Interviewer: The target is an ATP-binding protein from Helcococcus, with this sequence: MYKGGQMEYFFYKEFCGGIKNINKLVDKILKDVTPILNEDLLFDIRLILNELLINCHEHGNKYDEKKCIELEFMINDKTIYFSVRDEGKGITDRKTYENSECKCHGRGLILVESLVDDIKFEKNKVKCFIKL

The starting minibinder is: MSRELRREVTRALFRLAFEKKYERRQELAEEGDEEEAEEEEWELMRYYYRLVSERYDEFLREEAEYGEEEGDEGRVEQIIKRQLQRLKEEL

The two are predicted to dock like this:
């Protein structure tokens, strides 16, 4: 039986907490998708997930571990899709990023942009796509 | 410059940083400070991501000096090597 005819993976979770919960979530996702993706994609996905989720925690939620992060992650035949949402204001984070004093935080999204084919911002939600 | 090249540069920078992070994690484990190793690993990850972001930003700035009509691959390779060397020195 051919198992590779449709490469689908779906993961959704809304969670609170800090960096420890982010690390555990990323590790679980990478473990789940290791059998179906090549090493370059696994490397890229780990970087992207870490940066997106850390950005939610640091910039969106302002390090408030009581605030939640929503992650949606999907793989199908044509794309890898990432969506993260925090409880921040999103657009205000862009203005903060343009002030040079916060360059280090904004640089994480620049690195995500270098790895994905498309990135879109919708208020407090970030969507990323990798074309397969 | 293509997205594939930018992706390759980012991967090269991170692979170098991750190699150093792994070496540091091993040193801490050998000293028997497992609890400190976990917290230091997070601090190192944030620090190395900052360094990589700075090197990538410099790569983008230097690459932009040549524009699309200057697409000299030899010069782009020199910029990449310089940024990798600078990162190596900072790690």
């Amino acid at each position: 039986m051919y198992k590779g005819g449709q490469m689908e993976y779906f993961f959704y979770k809304e969670f609170c907490g800090g960096i420890k919960n982010i690390n555990k979530l990323v590790d679980k996702i990478l473990k789940d998708v290791t059998p179906i993706l090549n090493e370059d994609l696994l490397f890229d996905i780990r970087l992207i997930l870490n940066e997106l989720l850390i950005n939610c925690h640091e910039h969106g939620n302002k390090y408030d571990e009581k605030k939640c992060i929503e992650l949606e992650f999907m793989i199908n035949d044509k794309t890898i899709y990432f969506s993260v949402r925090d409880e921040g204001k999103g657009i205000t984070d862009r203005k903060t990023y343009e002030n040079s004093e916060c360059k280090c935080h904004g640089r994480g999204l620049i690195l995500v942009e270098s790895l994905v084919d498309d990135i879109k911002f919708e208020k407090n939600k970030v969507k990323c796509f990798i074309k397969l | 410059m293509s997205r594939e090249l930018r992706r390759e540069v980012t991967r090269a920078l991170f692979r170098l940083a991750f190699e150093k992070k792994y070496e540091r994690r091993q040193e801490l484990a050998e000293e028997g400070d497992e609890e400190e190793a976990e917290e230091e690993e997070w601090e190192l990850m944030r620090y190395y991501y900052r360094l990589v972001s700075e090197r990538y930003d410099e790569f983008l700035r230097e690459e932009a000096e040549y524009g699309e009509e200057e697409g000299d691959e030899g010069r782009v390779e020199q910029i990449i090597k310089r940024q990798l060397q600078r990162l190596k020195e900072e790690l």

Designer: Every structure and binding outcome here is a computed prediction, and none is measured.

Interviewer: The first round puts arginine in place of Val52 and histidine in place of Tyr56, in the binder's second helix. Is that a gain, a loss or neutral for binding?

Designer: A large predicted loss. Val52 and Tyr56 both rest on the target's Leu111, with Tyr56 also covering its Ile110 and Ser114, and the variant has no reliable docked position. That greasy patch probably suits more polar side chains poorly, though neither mutation can be blamed alone.

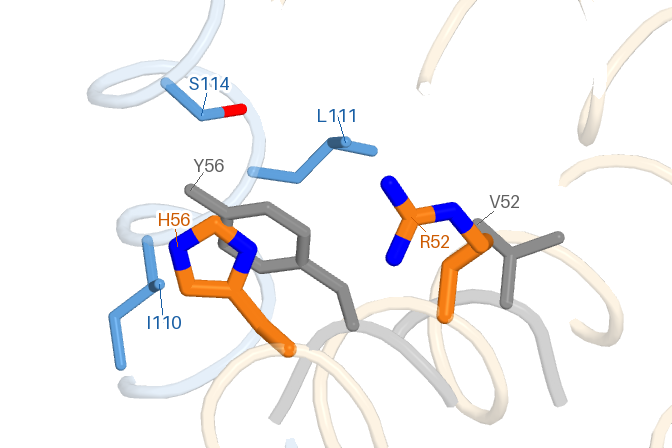
Arginine in place of Val52 and histidine in place of Tyr56, with old side chains gray, new ones orange, and the target's Ile110, Leu111 and Ser114 blue. Each close-up shows one of several predicted models, with close polar atoms joined by dashes; some don't hold up in repeat predictions, and the text doesn't count them.

Interviewer: Is glycine in place of Arg50, in the same helix, predicted to strengthen binding?

Designer: No, it appears comparable. Neither residue holds a steady contact with the target. The binder's Leu60 gains one with the target's Ile110, but the starting design remains the incumbent.

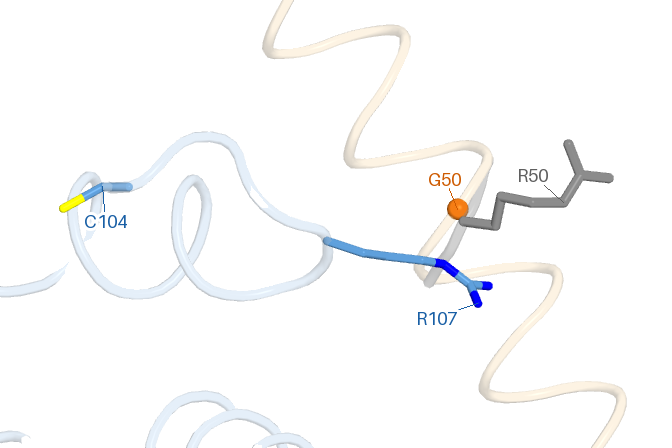
Glycine in place of Arg50, with the target's Cys104 and Arg107.

Interviewer: With serine in place of Arg46 and phenylalanine in place of Tyr49, does the binder hold more tightly than the incumbent?

Designer: No, predicted binding is weaker. In the incumbent's second helix, Arg46 forms a salt bridge with the target's Glu58, and Tyr49 lies against its Glu51. The variant's placement is uncertain, so the lost charge, the lost hydroxyl or both may matter.

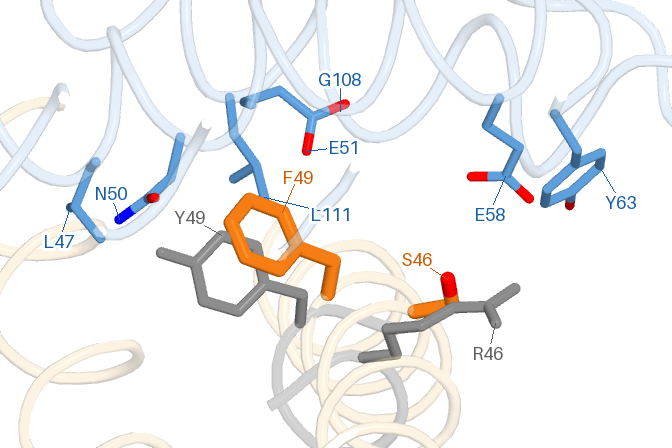
Serine in place of Arg46 and phenylalanine in place of Tyr49, with target residues including Glu51 and Glu58.

Interviewer: How would you label valine in place of Arg6, in the binder's first helix?

Designer: A large predicted loss, with no convincing complex. Arg6 only grazes the target's Ser114, so its contacts don't explain the drop.

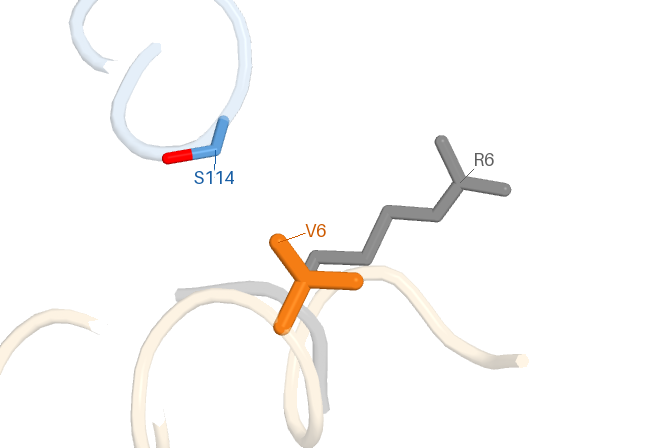
Valine in place of Arg6, with the target's Ser114.

Interviewer: Is a binder with phenylalanine in place of both Arg15 and Val52 predicted to bind more strongly?

Designer: No, it appears to bind far more weakly. Arg15, in the first helix, pairs with the target's Asp40 and leans on its Phe43, while Val52 meets its Leu111. The variant cannot be placed reliably, perhaps because a salt bridge is gone or a ring crowds the interface.

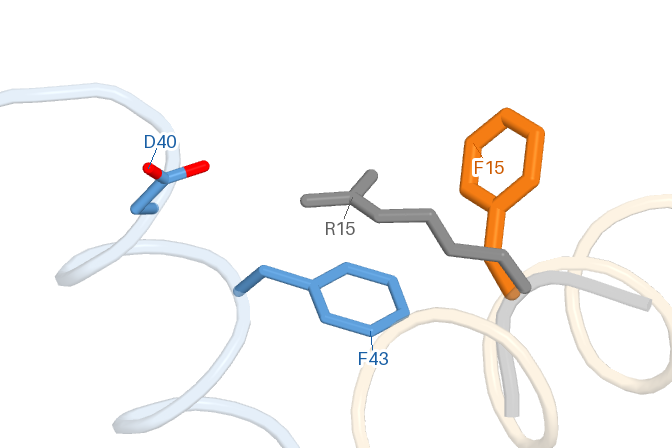
Phenylalanine in place of Arg15, with the target's Asp40 and Phe43.

Interviewer: Does alanine in place of Phe14, in the first helix, make the binder hold more tightly?

Designer: Yes, it is predicted to, and this becomes the incumbent. Phe14 touches the target's Phe43, Leu47 and Leu111, and alanine gives up Leu111. Meanwhile the binder's Tyr49 gains the target's Leu47 and Asn50, and the binder's Leu60 reaches the target's Ile110. A smaller side chain may let the second helix settle closer.

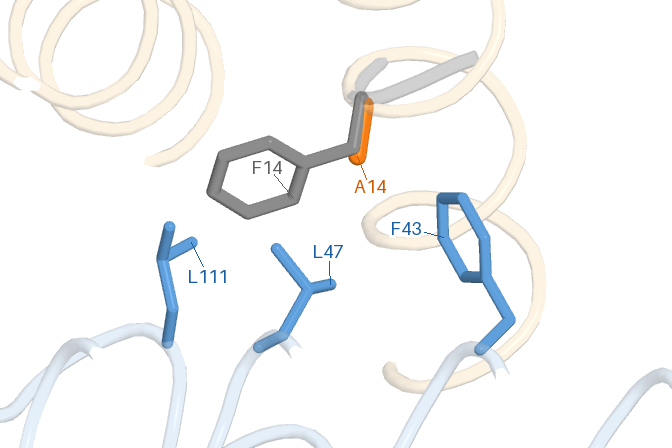
Alanine in place of Phe14, with the target's Phe43, Leu47 and Leu111.

Interviewer: Next come methionine in place of Arg11 and tyrosine in place of Arg15, in that same helix. Gain, loss or neutral?

Designer: A large loss in predicted binding. Both arginines lie against the target's Phe43 and form salt bridges with its Asp40, and Arg11 also pairs with its Asp44. No dependable docking remains, plausibly because neutral side chains cannot balance those acids.

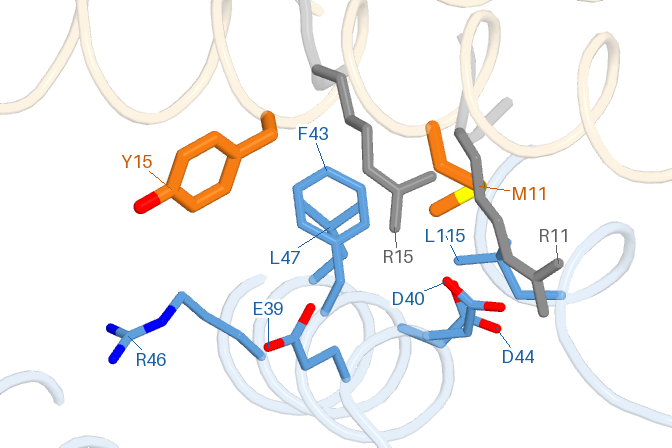
Methionine in place of Arg11 and tyrosine in place of Arg15, with target residues including Asp40, Phe43 and Asp44.

Interviewer: Is stronger binding expected with glutamine in place of the binder's Arg6?

Designer: No, it appears far weaker, and the docking is uncertain. Polar glutamine fares as badly as valine, hinting that arginine's charge or length matters, although its faint contact with the target's Ser114 doesn't show why.

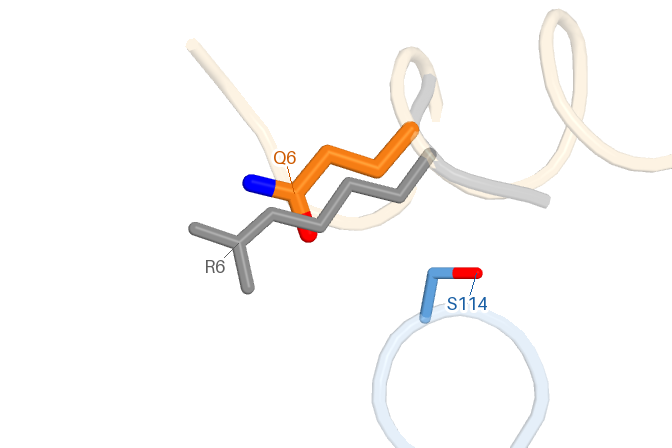
Glutamine in place of Arg6, with the target's Ser114.

Interviewer: With tryptophan in place of Phe18 and aspartate in place of Glu54, does the binder hold more tightly than the incumbent?

Designer: Yes, modelled binding is tighter, and both mutations carry forward. In the first helix, Phe18 sits on the target's Phe43 and Leu47, whereas tryptophan spans its Phe43 and Arg46. Neither acid at position 54, in the second helix, makes steady contact here. The binder's Ala14 and Leu60 lose their packing against the target's Leu47 and Ile110, respectively. A broad ring against arginine could explain the gain, but the tryptophan isn't tested alone.

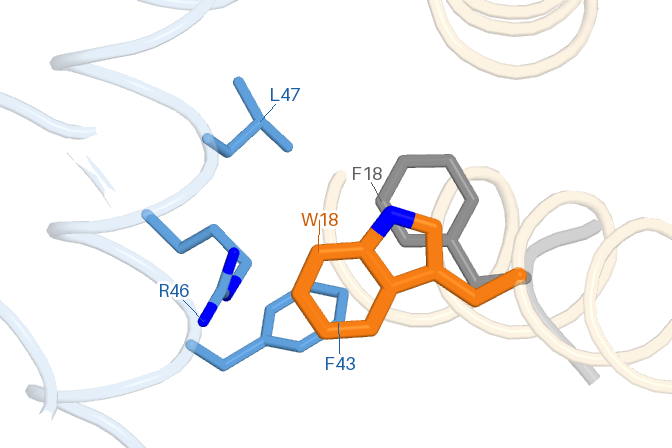
Tryptophan in place of Phe18, with the target's Phe43, Arg46 and Leu47.

Interviewer: What label goes to phenylalanine in place of Ser53, in the binder's second helix?

Designer: A large predicted loss. Serine only brushes the target's Ile110 and Leu111, while phenylalanine presses against its Arg107 and Ile110. The added contact doesn't explain the loss, though the ring may be too bulky for this spot.

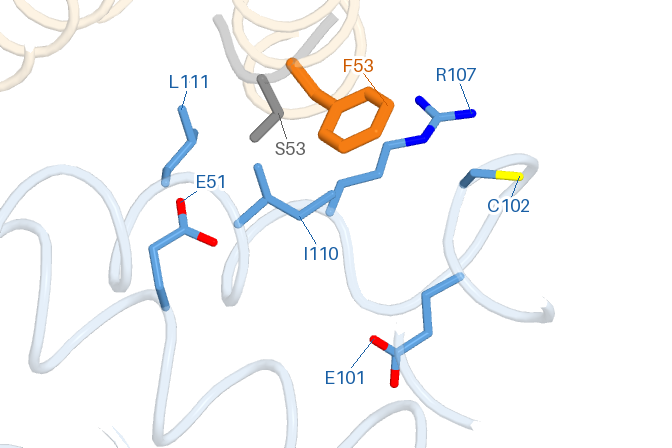
Phenylalanine in place of Ser53, with target residues including Arg107, Ile110 and Leu111.

Interviewer: Are tyrosine in place of Arg7 and lysine in place of Arg15, in the binder's first helix, predicted to strengthen binding?

Designer: No, it appears far weaker, with no trustworthy placement. Arg7 lies on the target's Leu115, hydrogen bonds to that residue's backbone and forms a salt bridge with the target's Asp117. Tyrosine cannot supply that charge. Lysine stays positive, but may not match Arg15 against the target's Asp40 and Phe43.

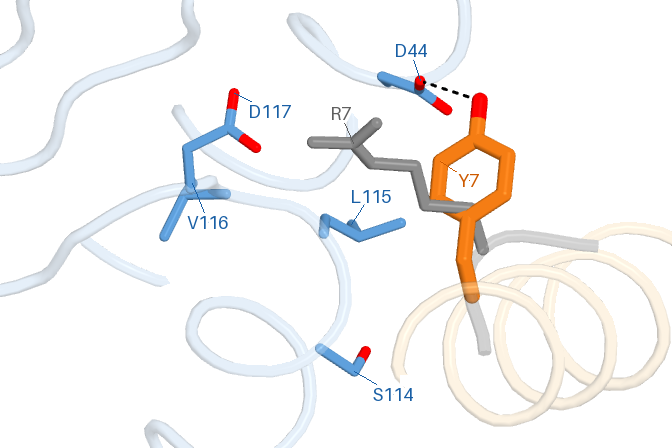
Tyrosine in place of Arg7, with target residues including Leu115 and Asp117.

Interviewer: Does a binder with tyrosine in place of Arg11 and valine in place of Arg46 hold more tightly than the incumbent?

Designer: No, computed binding is far weaker. Arg11 pairs with the target's Asp40 and Asp44, while the binder's Arg46 pairs with the target's Glu58 and touches its Ile54. Removing positive charge from both helices may be why no clear complex emerges.

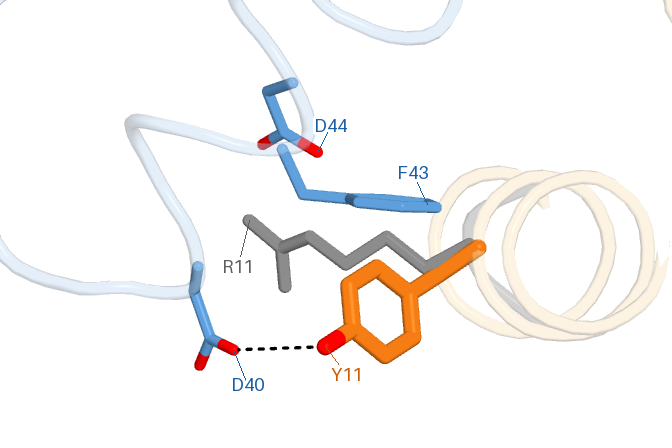
Tyrosine in place of Arg11, with the target's Asp40, Phe43 and Asp44.

Interviewer: Is isoleucine in place of Leu60, in the binder's second helix, a gain, a loss or neutral?

Designer: A large predicted loss, leaving the docking in doubt. Leu60 only skims the target's Ile110, so the contacts offer little explanation. Isoleucine branches nearer the backbone, which might disturb the helix.

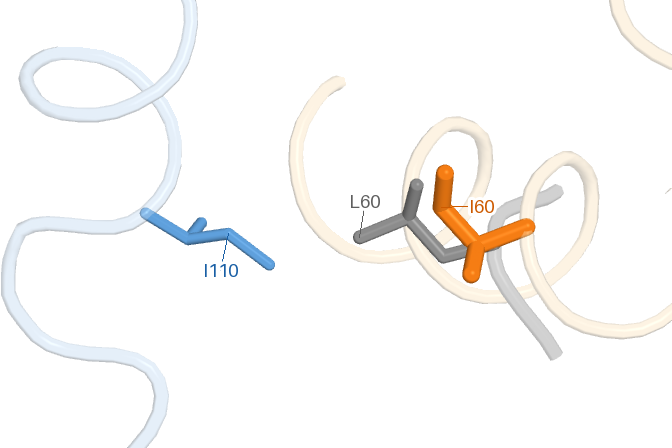
Isoleucine in place of Leu60, with the target's Ile110.

Interviewer: In that helix again, are isoleucine in place of Glu40 and tyrosine in place of Met45 predicted to give stronger binding?

Designer: Yes, it appears stronger, and both join the incumbent. Position 40 has no steady target contact before or after. Met45 has none either, but tyrosine rests on the target's Glu51 and Ile54 and hydrogen bonds to that glutamate. The binder's Thr10 and Tyr49 also reach the target's Leu111, and Tyr49 hydrogen bonds to the backbone of its Gly108. A ring with a hydroxyl seems suited to this partly greasy, partly acidic surface, though the gain belongs to the pair.

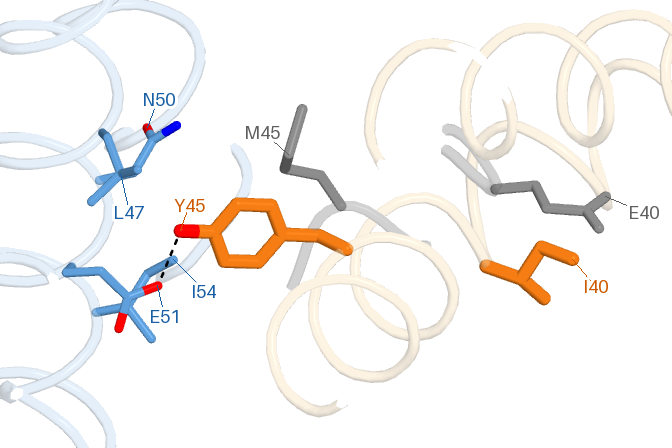
Isoleucine in place of Glu40 and tyrosine in place of Met45, with the target's Leu47, Asn50, Glu51 and Ile54.

Interviewer: With glutamine in place of Arg6 and lysine in place of Arg7, does the binder hold the target more tightly?

Designer: No, predicted binding is far weaker. Gln6 loses the light touch on the target's Ser114. Lys7 keeps the target's Leu115 and Asp117 as partners but lacks the backbone hydrogen bond. The binder shifts, and its Trp18, Trp42 and Tyr45 pick up the target's Arg46, Asn50 and Leu47, respectively. In exchange, Arg11 loses its salt bridge to the target's Asp40, Trp42 leaves the target's Ile19, and Tyr45 loses its hydrogen bond. Gln6 is already damaging alone, so lysine's share is unclear.

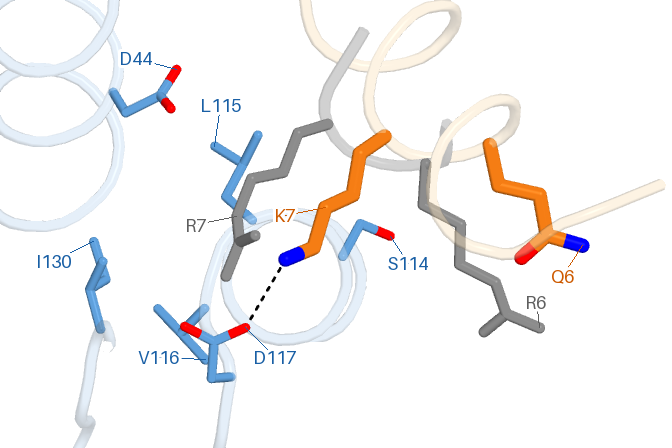
Glutamine in place of Arg6 and lysine in place of Arg7, with target residues including Ser114, Leu115 and Asp117.

Interviewer: How would you label tyrosine in place of Trp42 with methionine in place of Tyr49, both in the binder's second helix?

Designer: A predicted gain, and both are kept. Tyr42 retains tryptophan's contacts with the target's Ile19, Ile54 and Glu58, adding a hydrogen bond to that glutamate. Met49 trades the target's Glu51, Gly108 and Leu111 for its Leu47. The binder's Trp18 and Tyr45 gain the target's Arg46 and Asn50, respectively, and the binder's Ser53 hydrogen bonds to the target's Arg107 backbone. The new hydroxyl, the flexible methionine or both may improve the fit.

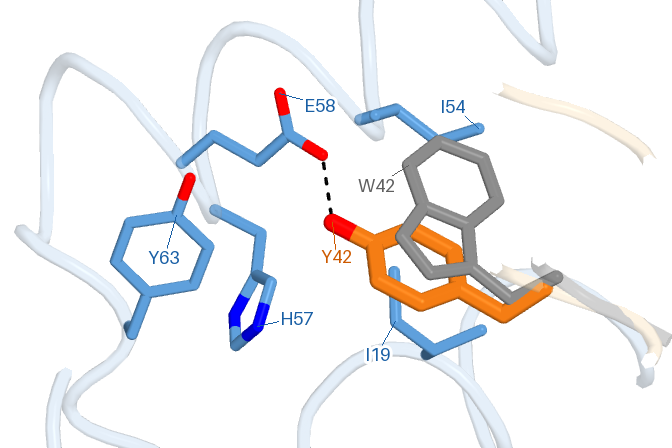
Tyrosine in place of Trp42, with target residues including Ile19, Ile54 and Glu58.

Interviewer: Which design is best overall?

Designer: That one, carrying Ala14, Trp18, Ile40, Tyr42, Tyr45, Met49 and Asp54. It is predicted to bind far better than the start, with a confidently modelled interface. Its sequence is: MSRELRREVTRALARLAWEKKYERRQELAEEGDEEEAEEIEYELYRYYMRLVSDRYDEFLREEAEYGEEEGDEGRVEQIIKRQLQRLKEEL

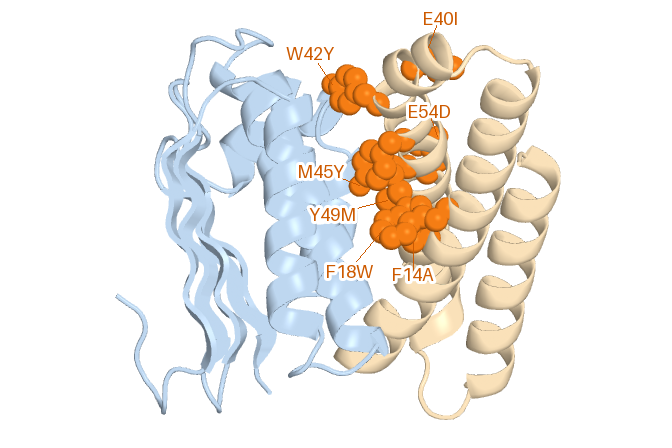
The final complex, with the target pale blue, the binder pale orange and side chains that differ from the start as orange spheres.

Interviewer: What does this target want from a binder?

Designer: On the first helix, the predictions favor arginines at 7, 11 and 15, facing the target's Asp117, Asp40 and Asp44, and at 6, beside its Ser114. Around the target's Phe43, they favor a small alanine at 14 and accommodate a broad aromatic at 18.

On the second helix, the favored design sets tyrosines at 42 and 45 against the target's Ile54, hydrogen bonding to its Glu58 and Glu51. The binder's Arg46 and Asp54 pair with the target's Glu58 and Arg107. Its Met49, Val52, Tyr56 and Leu60 cover the target's hydrophobic Leu47, Ile110 and Leu111, with a small serine at binder position 53. Several of these choices arrive in pairs, so their separate value is uncertain.

The predictions argue against replacing the interface arginines, making 52 and 56 more polar together, putting a bulky ring at 53, or swapping leucine for isoleucine at 60.